# Exploring a minibinder for the immunity protein Imm3

The target is the bacterial immunity protein Imm3.

Target sequence: MDKWSYEELQEFIHEDIEEFMGDGLDIRQASSRVQVEYAKSIEDSELEKLIIYMVLCEEGVKHGFLRDDIKEQTQELLRRIDLGYCDPQLSDEERLKLRDDMNRTSSLLA

Starting binder: SEIEEEIKELKEELAILEKEYKELVELYNELEANAGDPEAKELARITLIEIYKVSGAIRDVVRMIKKLQKQ

This is the structural model for those sequences.
């Protein structure tokens, strides 16, 4: 989380999906493009991967198609991070937001 | 100022990225014109991935410039 805050990263993924779909991509194609464009973040940080993937889950459900691989990887991340993971890069407010977002995503994927 | 110099450097990087983007799109279009050839089809797929990476870098640079301009 060096370049962008938690909220900025979320906002950017939402914006990117809307832009890609506005350009003619469907939700599957837009999600794949996000995975390619954010590949370094996804590879280098479990926290950033979780944030990106939670947004992809929300957008997938919103637009009527959530890919199984995105759903399954997000569920795996939720299990691992929920096991007492605490990221020192986050403020107390951001940690509470992350907990709320993870709970909401868990419910969404149920 | 330090902020103004950083913005200048980001704009120089943006110009380089935009040139790379245009060159990759031209290559992609040439490869797609020959997509009946399996090798050209695979190279087009790889080139599209590079286009997306450069496109993402462009958006990051624009976002950084905007963030600095608000300070």
């Amino acid at each position: 989380m060096d370049k962008w805050s938690y909220e900025e990263l979320q906002e950017f993924i939402h914006e990117d999906i809307e832009e890609f779909m506005g350009d003619g991509l469907d939700i599957r194609q837009a999600s794949s493009r996000v995975q390619v464009e954010y590949a370094k973040s996804i590879e280098d940080s479990e926290l950033e991967k979780l944030i990106i993937y939670m947004v992809l889950c929300e957008e997938g459900v919103k637009h009527g198609f959530l890919r199984d691989d995105i759903k399954e990887q997000t569920q795996e991340l939720l299990r691992r991070i929920d096991l007492g993971y605490c990221d020192p890069q986050l403020s107390d407010e951001e940690r509470l937001k992350l907990r709320d977002d993870m709970n909401r995503t868990s419910s969404l994927l149920a | 100022s330090e902020i103004e110099e950083e913005i200048k450097e980001l704009k120089e990087e943006l110009a380089i990225l935009e040139k790379e983007y245009k060159e990759l799109v031209e290559l992609y279009n040439e490869l797609e014109a020959n997509a009946g050839d399996p090798e050209a089809k695979e190279l087009a797929r790889i080139t599209l991935i590079e286009i997306y990476k450069v496109s993402g870098a462009i958006r990051d640079v624009v976002r950084m410039i905007k963030k600095l301009q608000k300070q």

All structures and binding outcomes here are computed predictions, not measurements.

## 1. E18K/E26K/E30R

Q: Is E18K/E26K/E30R a gain or a loss for predicted binding?

A: Seemingly a large loss. These helix 1 glutamates have no steady contact with Imm3, yet making them positive leaves the binder without a reliable placement. The contacts don't explain this, though the shift in charge may matter. The starting design remains the template, the best design so far, on which the next variant is built.

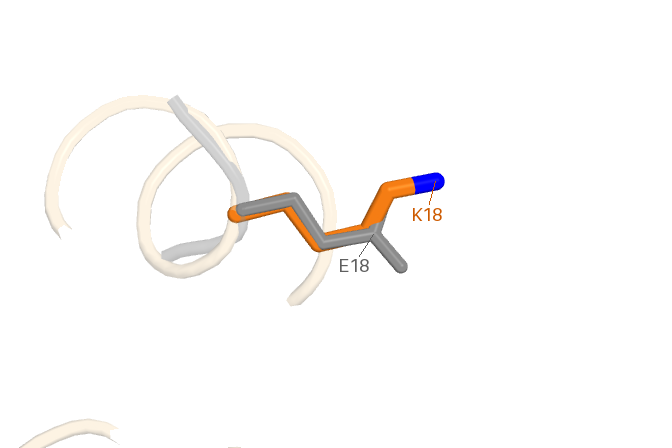
E18K, with the old side chain gray and the new one orange; target residues, blue in other close-ups, are too distant to appear. The close-ups each come from a single predicted structure, whose polar contacts are dashed; the text goes by what most predictions agree on, which may be fewer bonds.

## 2. P38A/K53A/D60E

Q: Does P38A/K53A/D60E make a better or a worse binder?

A: A worse one, as modelled. Binder position 38 makes no steady contact either way, K53A removes a light touch on target V36, and E60 keeps the salt bridge to target K3 while adding packing against it. This variant alone cannot assign the blame.

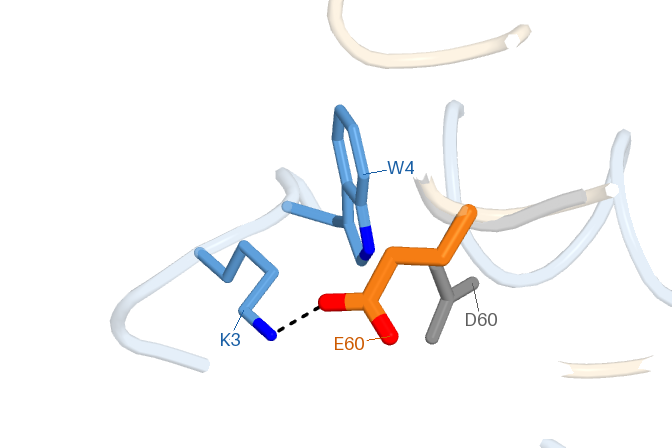
D60E beside target K3 and W4.

## 3. Y52W

Q: Is predicted binding stronger or weaker with Y52W?

A: Neither; about equal. On helix 2, tryptophan rests against target R33 and V36 just as tyrosine does, so either ring seems to serve. The template keeps Y52.

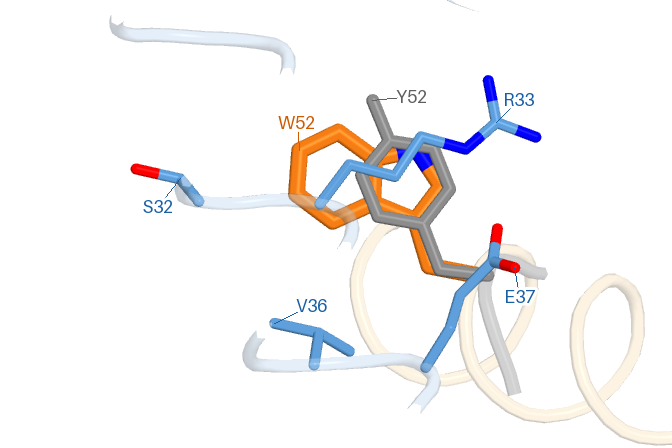
Y52W with target S32, R33, V36 and E37.

## 4. E32M/Y52W/K53A

Q: Does binding gain or lose from E32M/Y52W/K53A?

A: It is predicted to lose heavily, and no convincing complex forms. In the template, binder E32 has no steady target contact and K53 only grazes target V36. Since Y52W alone is neutral, suspicion falls on the other substitutions or the combination.

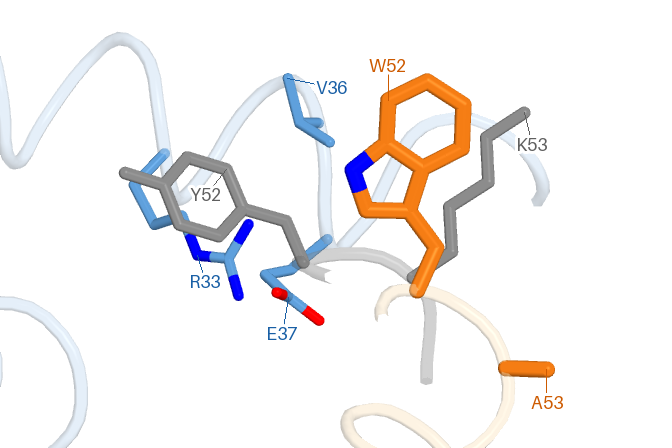
Y52W and K53A near target R33, V36 and E37.

## 5. K67N

Q: Is the binder better or worse with K67N?

A: Much worse, by prediction. K67, late in helix 2, lies against target W4 and forms a salt bridge with target E8. Short, neutral asparagine probably cannot do both jobs, and the variant finds no dependable position on Imm3.

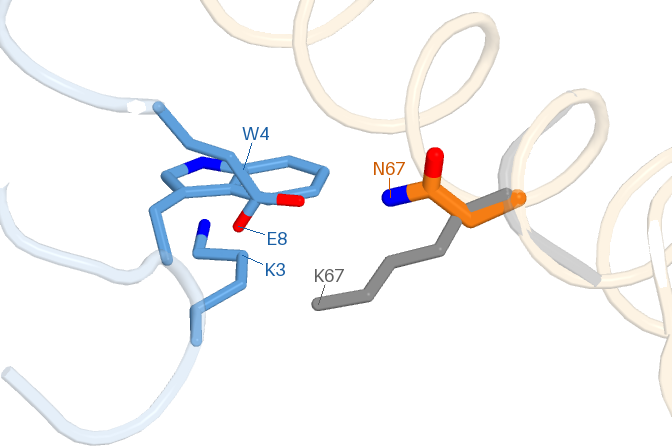
K67N with target K3, W4 and E8.

## 6. Y52R/R59K/M64H

Q: Stronger or weaker: which describes binding with Y52R/R59K/M64H?

A: Far weaker in the prediction, with no clear bound arrangement. Three sites change together: Y52 covers target R33 and V36; R59 pairs with target D16 and E37 and leans on F20; and M64 sits against target K3 and W4. Disturbing any of them could be costly.

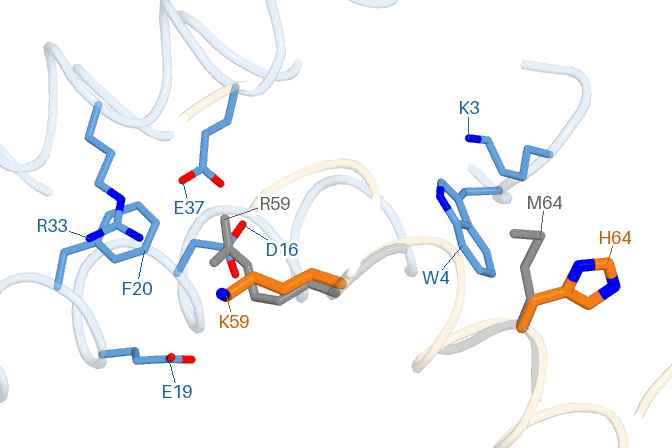
R59K and M64H among target K3, W4, D16, E19, F20, R33 and E37.

## 7. Y52A

Q: Would you call Y52A a gain or a loss?

A: A large predicted loss. Alanine still meets target V36 but gives up target R33. This suggests that a broad ring lying against the arginine is valuable.

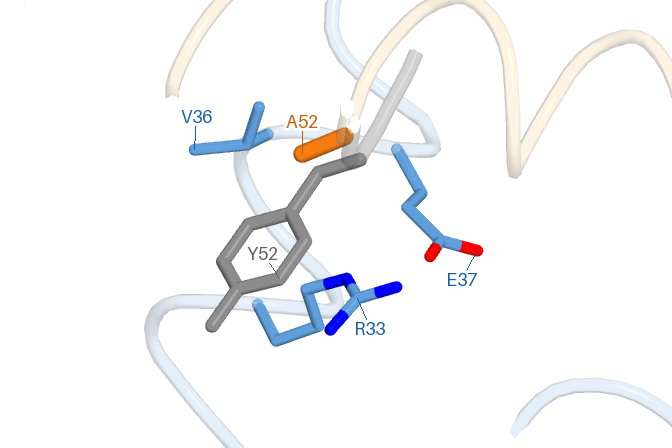
Y52A beside target R33, V36 and E37.

## 8. I49T

Q: Does I49T turn this into a better or a worse binder?

A: A far worse one, as computed. Binder I49 only brushes target V36, yet the variant cannot be placed with confidence. So slight a contact hardly explains the drop; perhaps polar threonine supports helix 2 less well.

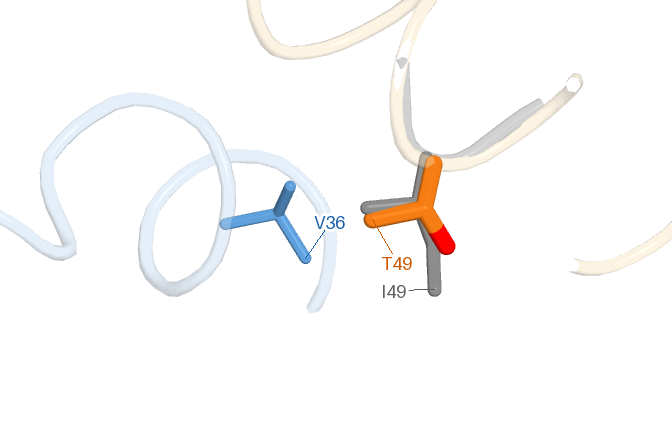
I49T near target V36.

## 9. Y52R/D60L/R63Y

Q: Should we expect stronger or weaker binding from Y52R/D60L/R63Y?

A: Much weaker binding is predicted, and no reliable complex emerges. Binder R63 normally packs against target W4 and F12, forms salt bridges with E15 and D16, and hydrogen-bonds to Y38. Its loss is a plausible cause, but the ring at binder position 52 and the charge that pairs with target K3 disappear too.

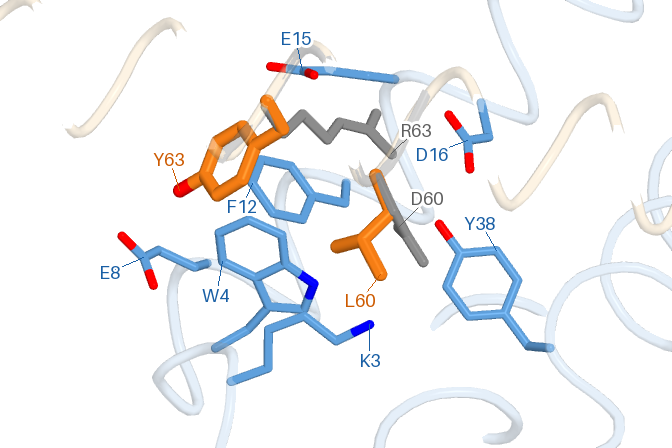
R63Y and D60L among target K3, W4, E8, F12, E15, D16 and Y38.

## 10. K67H

Q: Is K67H a gain or a loss for binding?

A: The modelled loss is large. Histidine only skims target W4, and the salt bridge to target E8 is gone. Being shorter and mostly uncharged, it appears a poor stand-in for lysine.

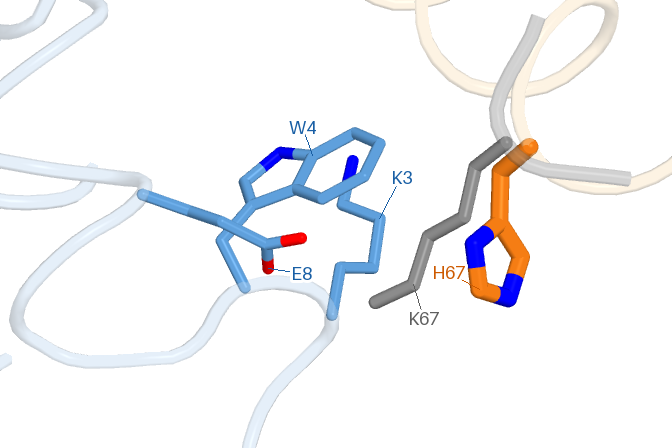
K67H with target K3, W4 and E8.

## 11. Y52H

Q: Does Y52H leave the binder better or worse?

A: Far worse, by prediction, with its placement uncertain. Histidine is aromatic, but its smaller, more polar ring may not cover target R33 and V36 as tyrosine does.

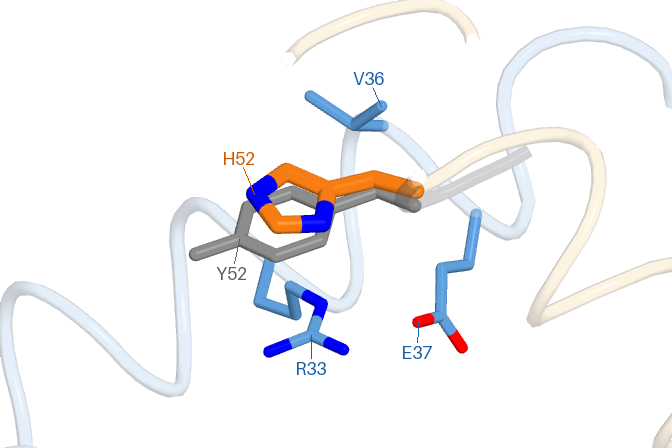
Y52H beside target R33, V36 and E37.

## 12. K67E

Q: Is binding stronger or weaker with K67E?

A: Much weaker, as computed, with no settled binding mode. A negative charge replaces the partner of target E8 and probably repels it. Asparagine, histidine and glutamate all fall well short here, which points to a need for lysine's reach and positive charge.

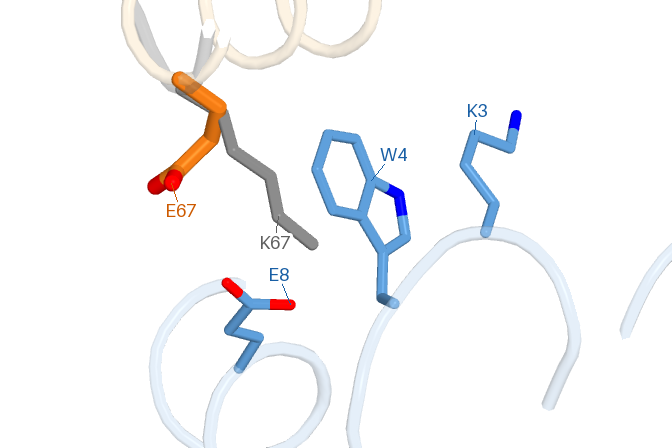
K67E with target K3, W4 and E8.

## 13. S55T

Q: Does S55T bring a gain or a loss?

A: A predicted gain. On helix 2, serine hydrogen-bonds to target R33, while threonine bonds to both R33 and E37. Binder R59 also picks up a salt bridge to target E19. The added methyl group may hold the hydroxyl in a useful orientation. S55T joins the template.

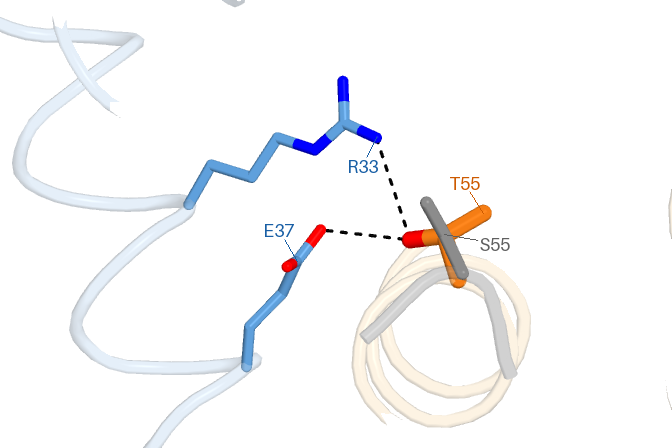
S55T with target R33 and E37.

## 14. P38A

Q: Is the P38A variant a better or a worse binder?

A: Neither; its predicted binding stays comparable. Neither proline nor alanine at this helix 2 position makes steady contact with Imm3. The template keeps P38.

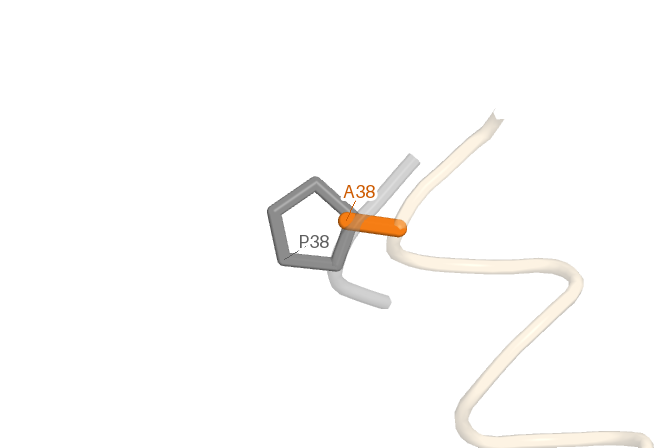
P38A, with no target residue near enough to draw.

## 15. D60E

Q: Which word fits binding with D60E, stronger or weaker?

A: Stronger, as modelled. Glutamate retains the salt bridge to target K3 and also packs against it, plausibly thanks to its extra methylene. D60E is carried forward. With P38A neutral, K53A becomes the likeliest culprit in variant 2, although the template has changed since then.

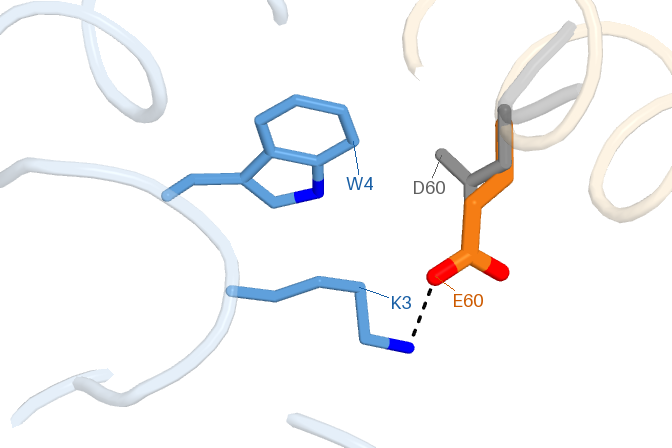
D60E beside target K3 and W4.

## 16. Y52W

Q: With T55 and E60 in place, is Y52W a gain or a loss?

A: A large predicted loss. Tyrosine rests on target R33 and V36, whereas the tryptophan variant has no trustworthy placement. The same substitution is neutral in variant 3, and the contacts don't explain the difference.

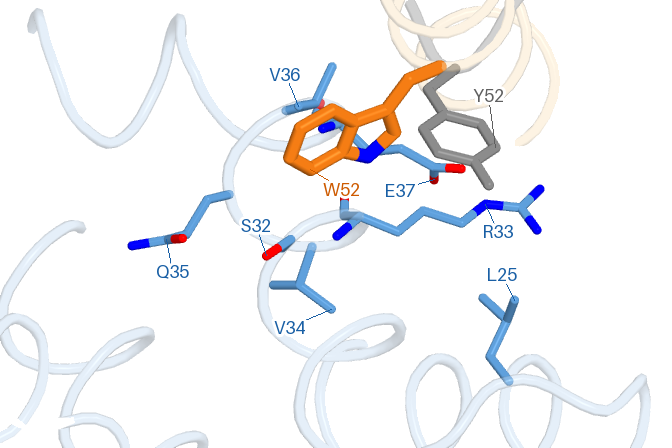
Y52W amid target L25 and S32 through E37.

## 17. G56R

Q: Does G56R make the binder better or worse?

A: Much worse, in the prediction, with no convincing fit. Binder G56 lies between interface residues on helix 2 and just grazes target E37. Arginine might pair with that glutamate in principle, but there is probably too little room.

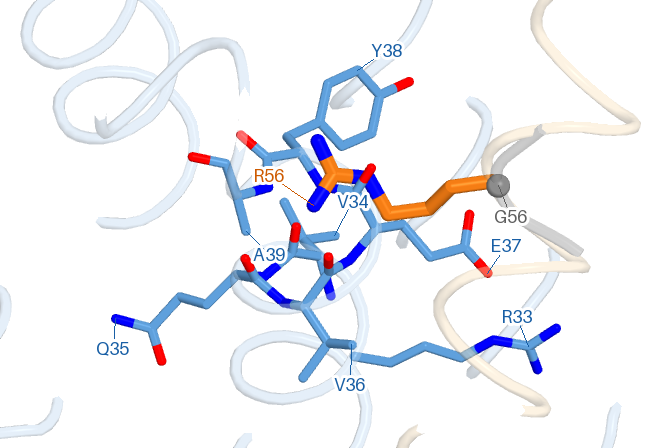
G56R beside target R33 through A39.

## 18. V25T/Y52W/V62T

Q: Is binding stronger or weaker with V25T/Y52W/V62T?

A: It is predicted to be stronger. W52 packs against target S32 as well as R33 and V36. Binder positions 25 and 62, on helices 1 and 2, have no steady target contact before or after. Since Y52W alone fares badly on this template, the threonines may help the helices accommodate the larger ring, but neither is tested separately. All three substitutions enter the template.

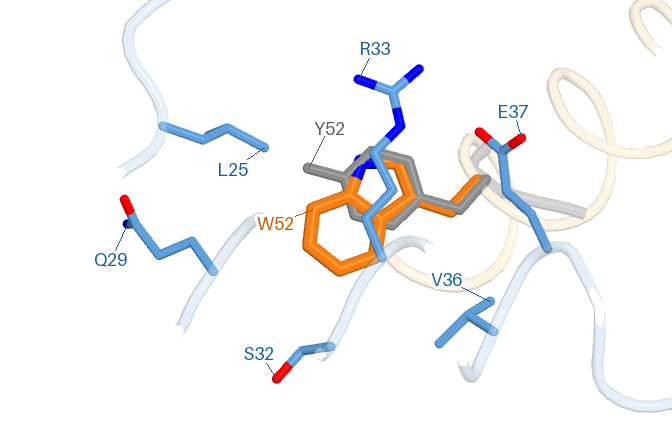
Y52W with target L25, Q29, S32, R33, V36 and E37.

## The resulting design

Variant 18 is the best overall. It carries V25T/Y52W/S55T/D60E/V62T, has a confidently modelled interface, and is predicted to bind far better than the starting design.

Final sequence: SEIEEEIKELKEELAILEKEYKELTELYNELEANAGDPEAKELARITLIEIWKVTGAIREVTRMIKKLQKQ

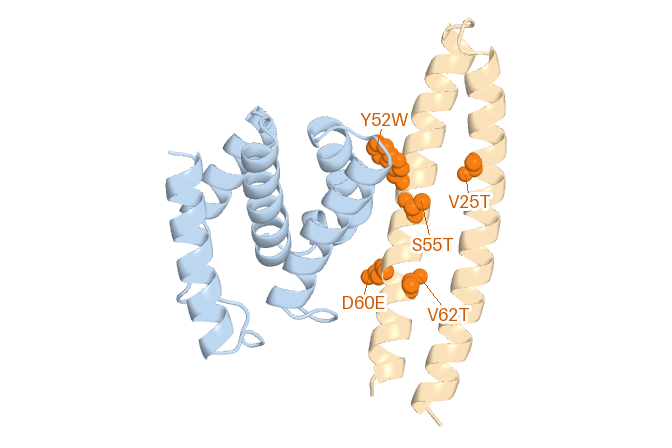
The final complex, with Imm3 pale blue, the binder pale orange and side chains that differ from the start as orange spheres.

## What Imm3 wants from a binder

The predictions favor a helix whose long, positive side chains pair with Imm3's acidic residues while lying against its aromatic ones. Binder R59 bridges to target D16, E19 and E37 and rests on F20, despite the like charge of target R33 nearby. Binder R63 engages target E15, D16, W4, F12 and Y38. Both arginines are changed only in combinations, so the evidence is clearest for binder K67, which meets target W4 and E8 and, in the final design, the backbone of K3.

Around these, the favored binder has threonine at 55 to hydrogen-bond with target R33 and E37, glutamate at 60 to pair with target K3, and methionine retained at 64 against target K3 and W4. Binder position 52 appears to need a large aromatic ring: tyrosine, or tryptophan in a suitable context, here alongside T25 and T62.

The predictions argue against alanine or histidine at binder position 52, threonine at 49, bulky arginine at 56, and shorter neutral or acidic residues at 67. They also disfavor reversing the charges of binder E18, E26 and E30 together and, less certainly, trimming K53 to alanine.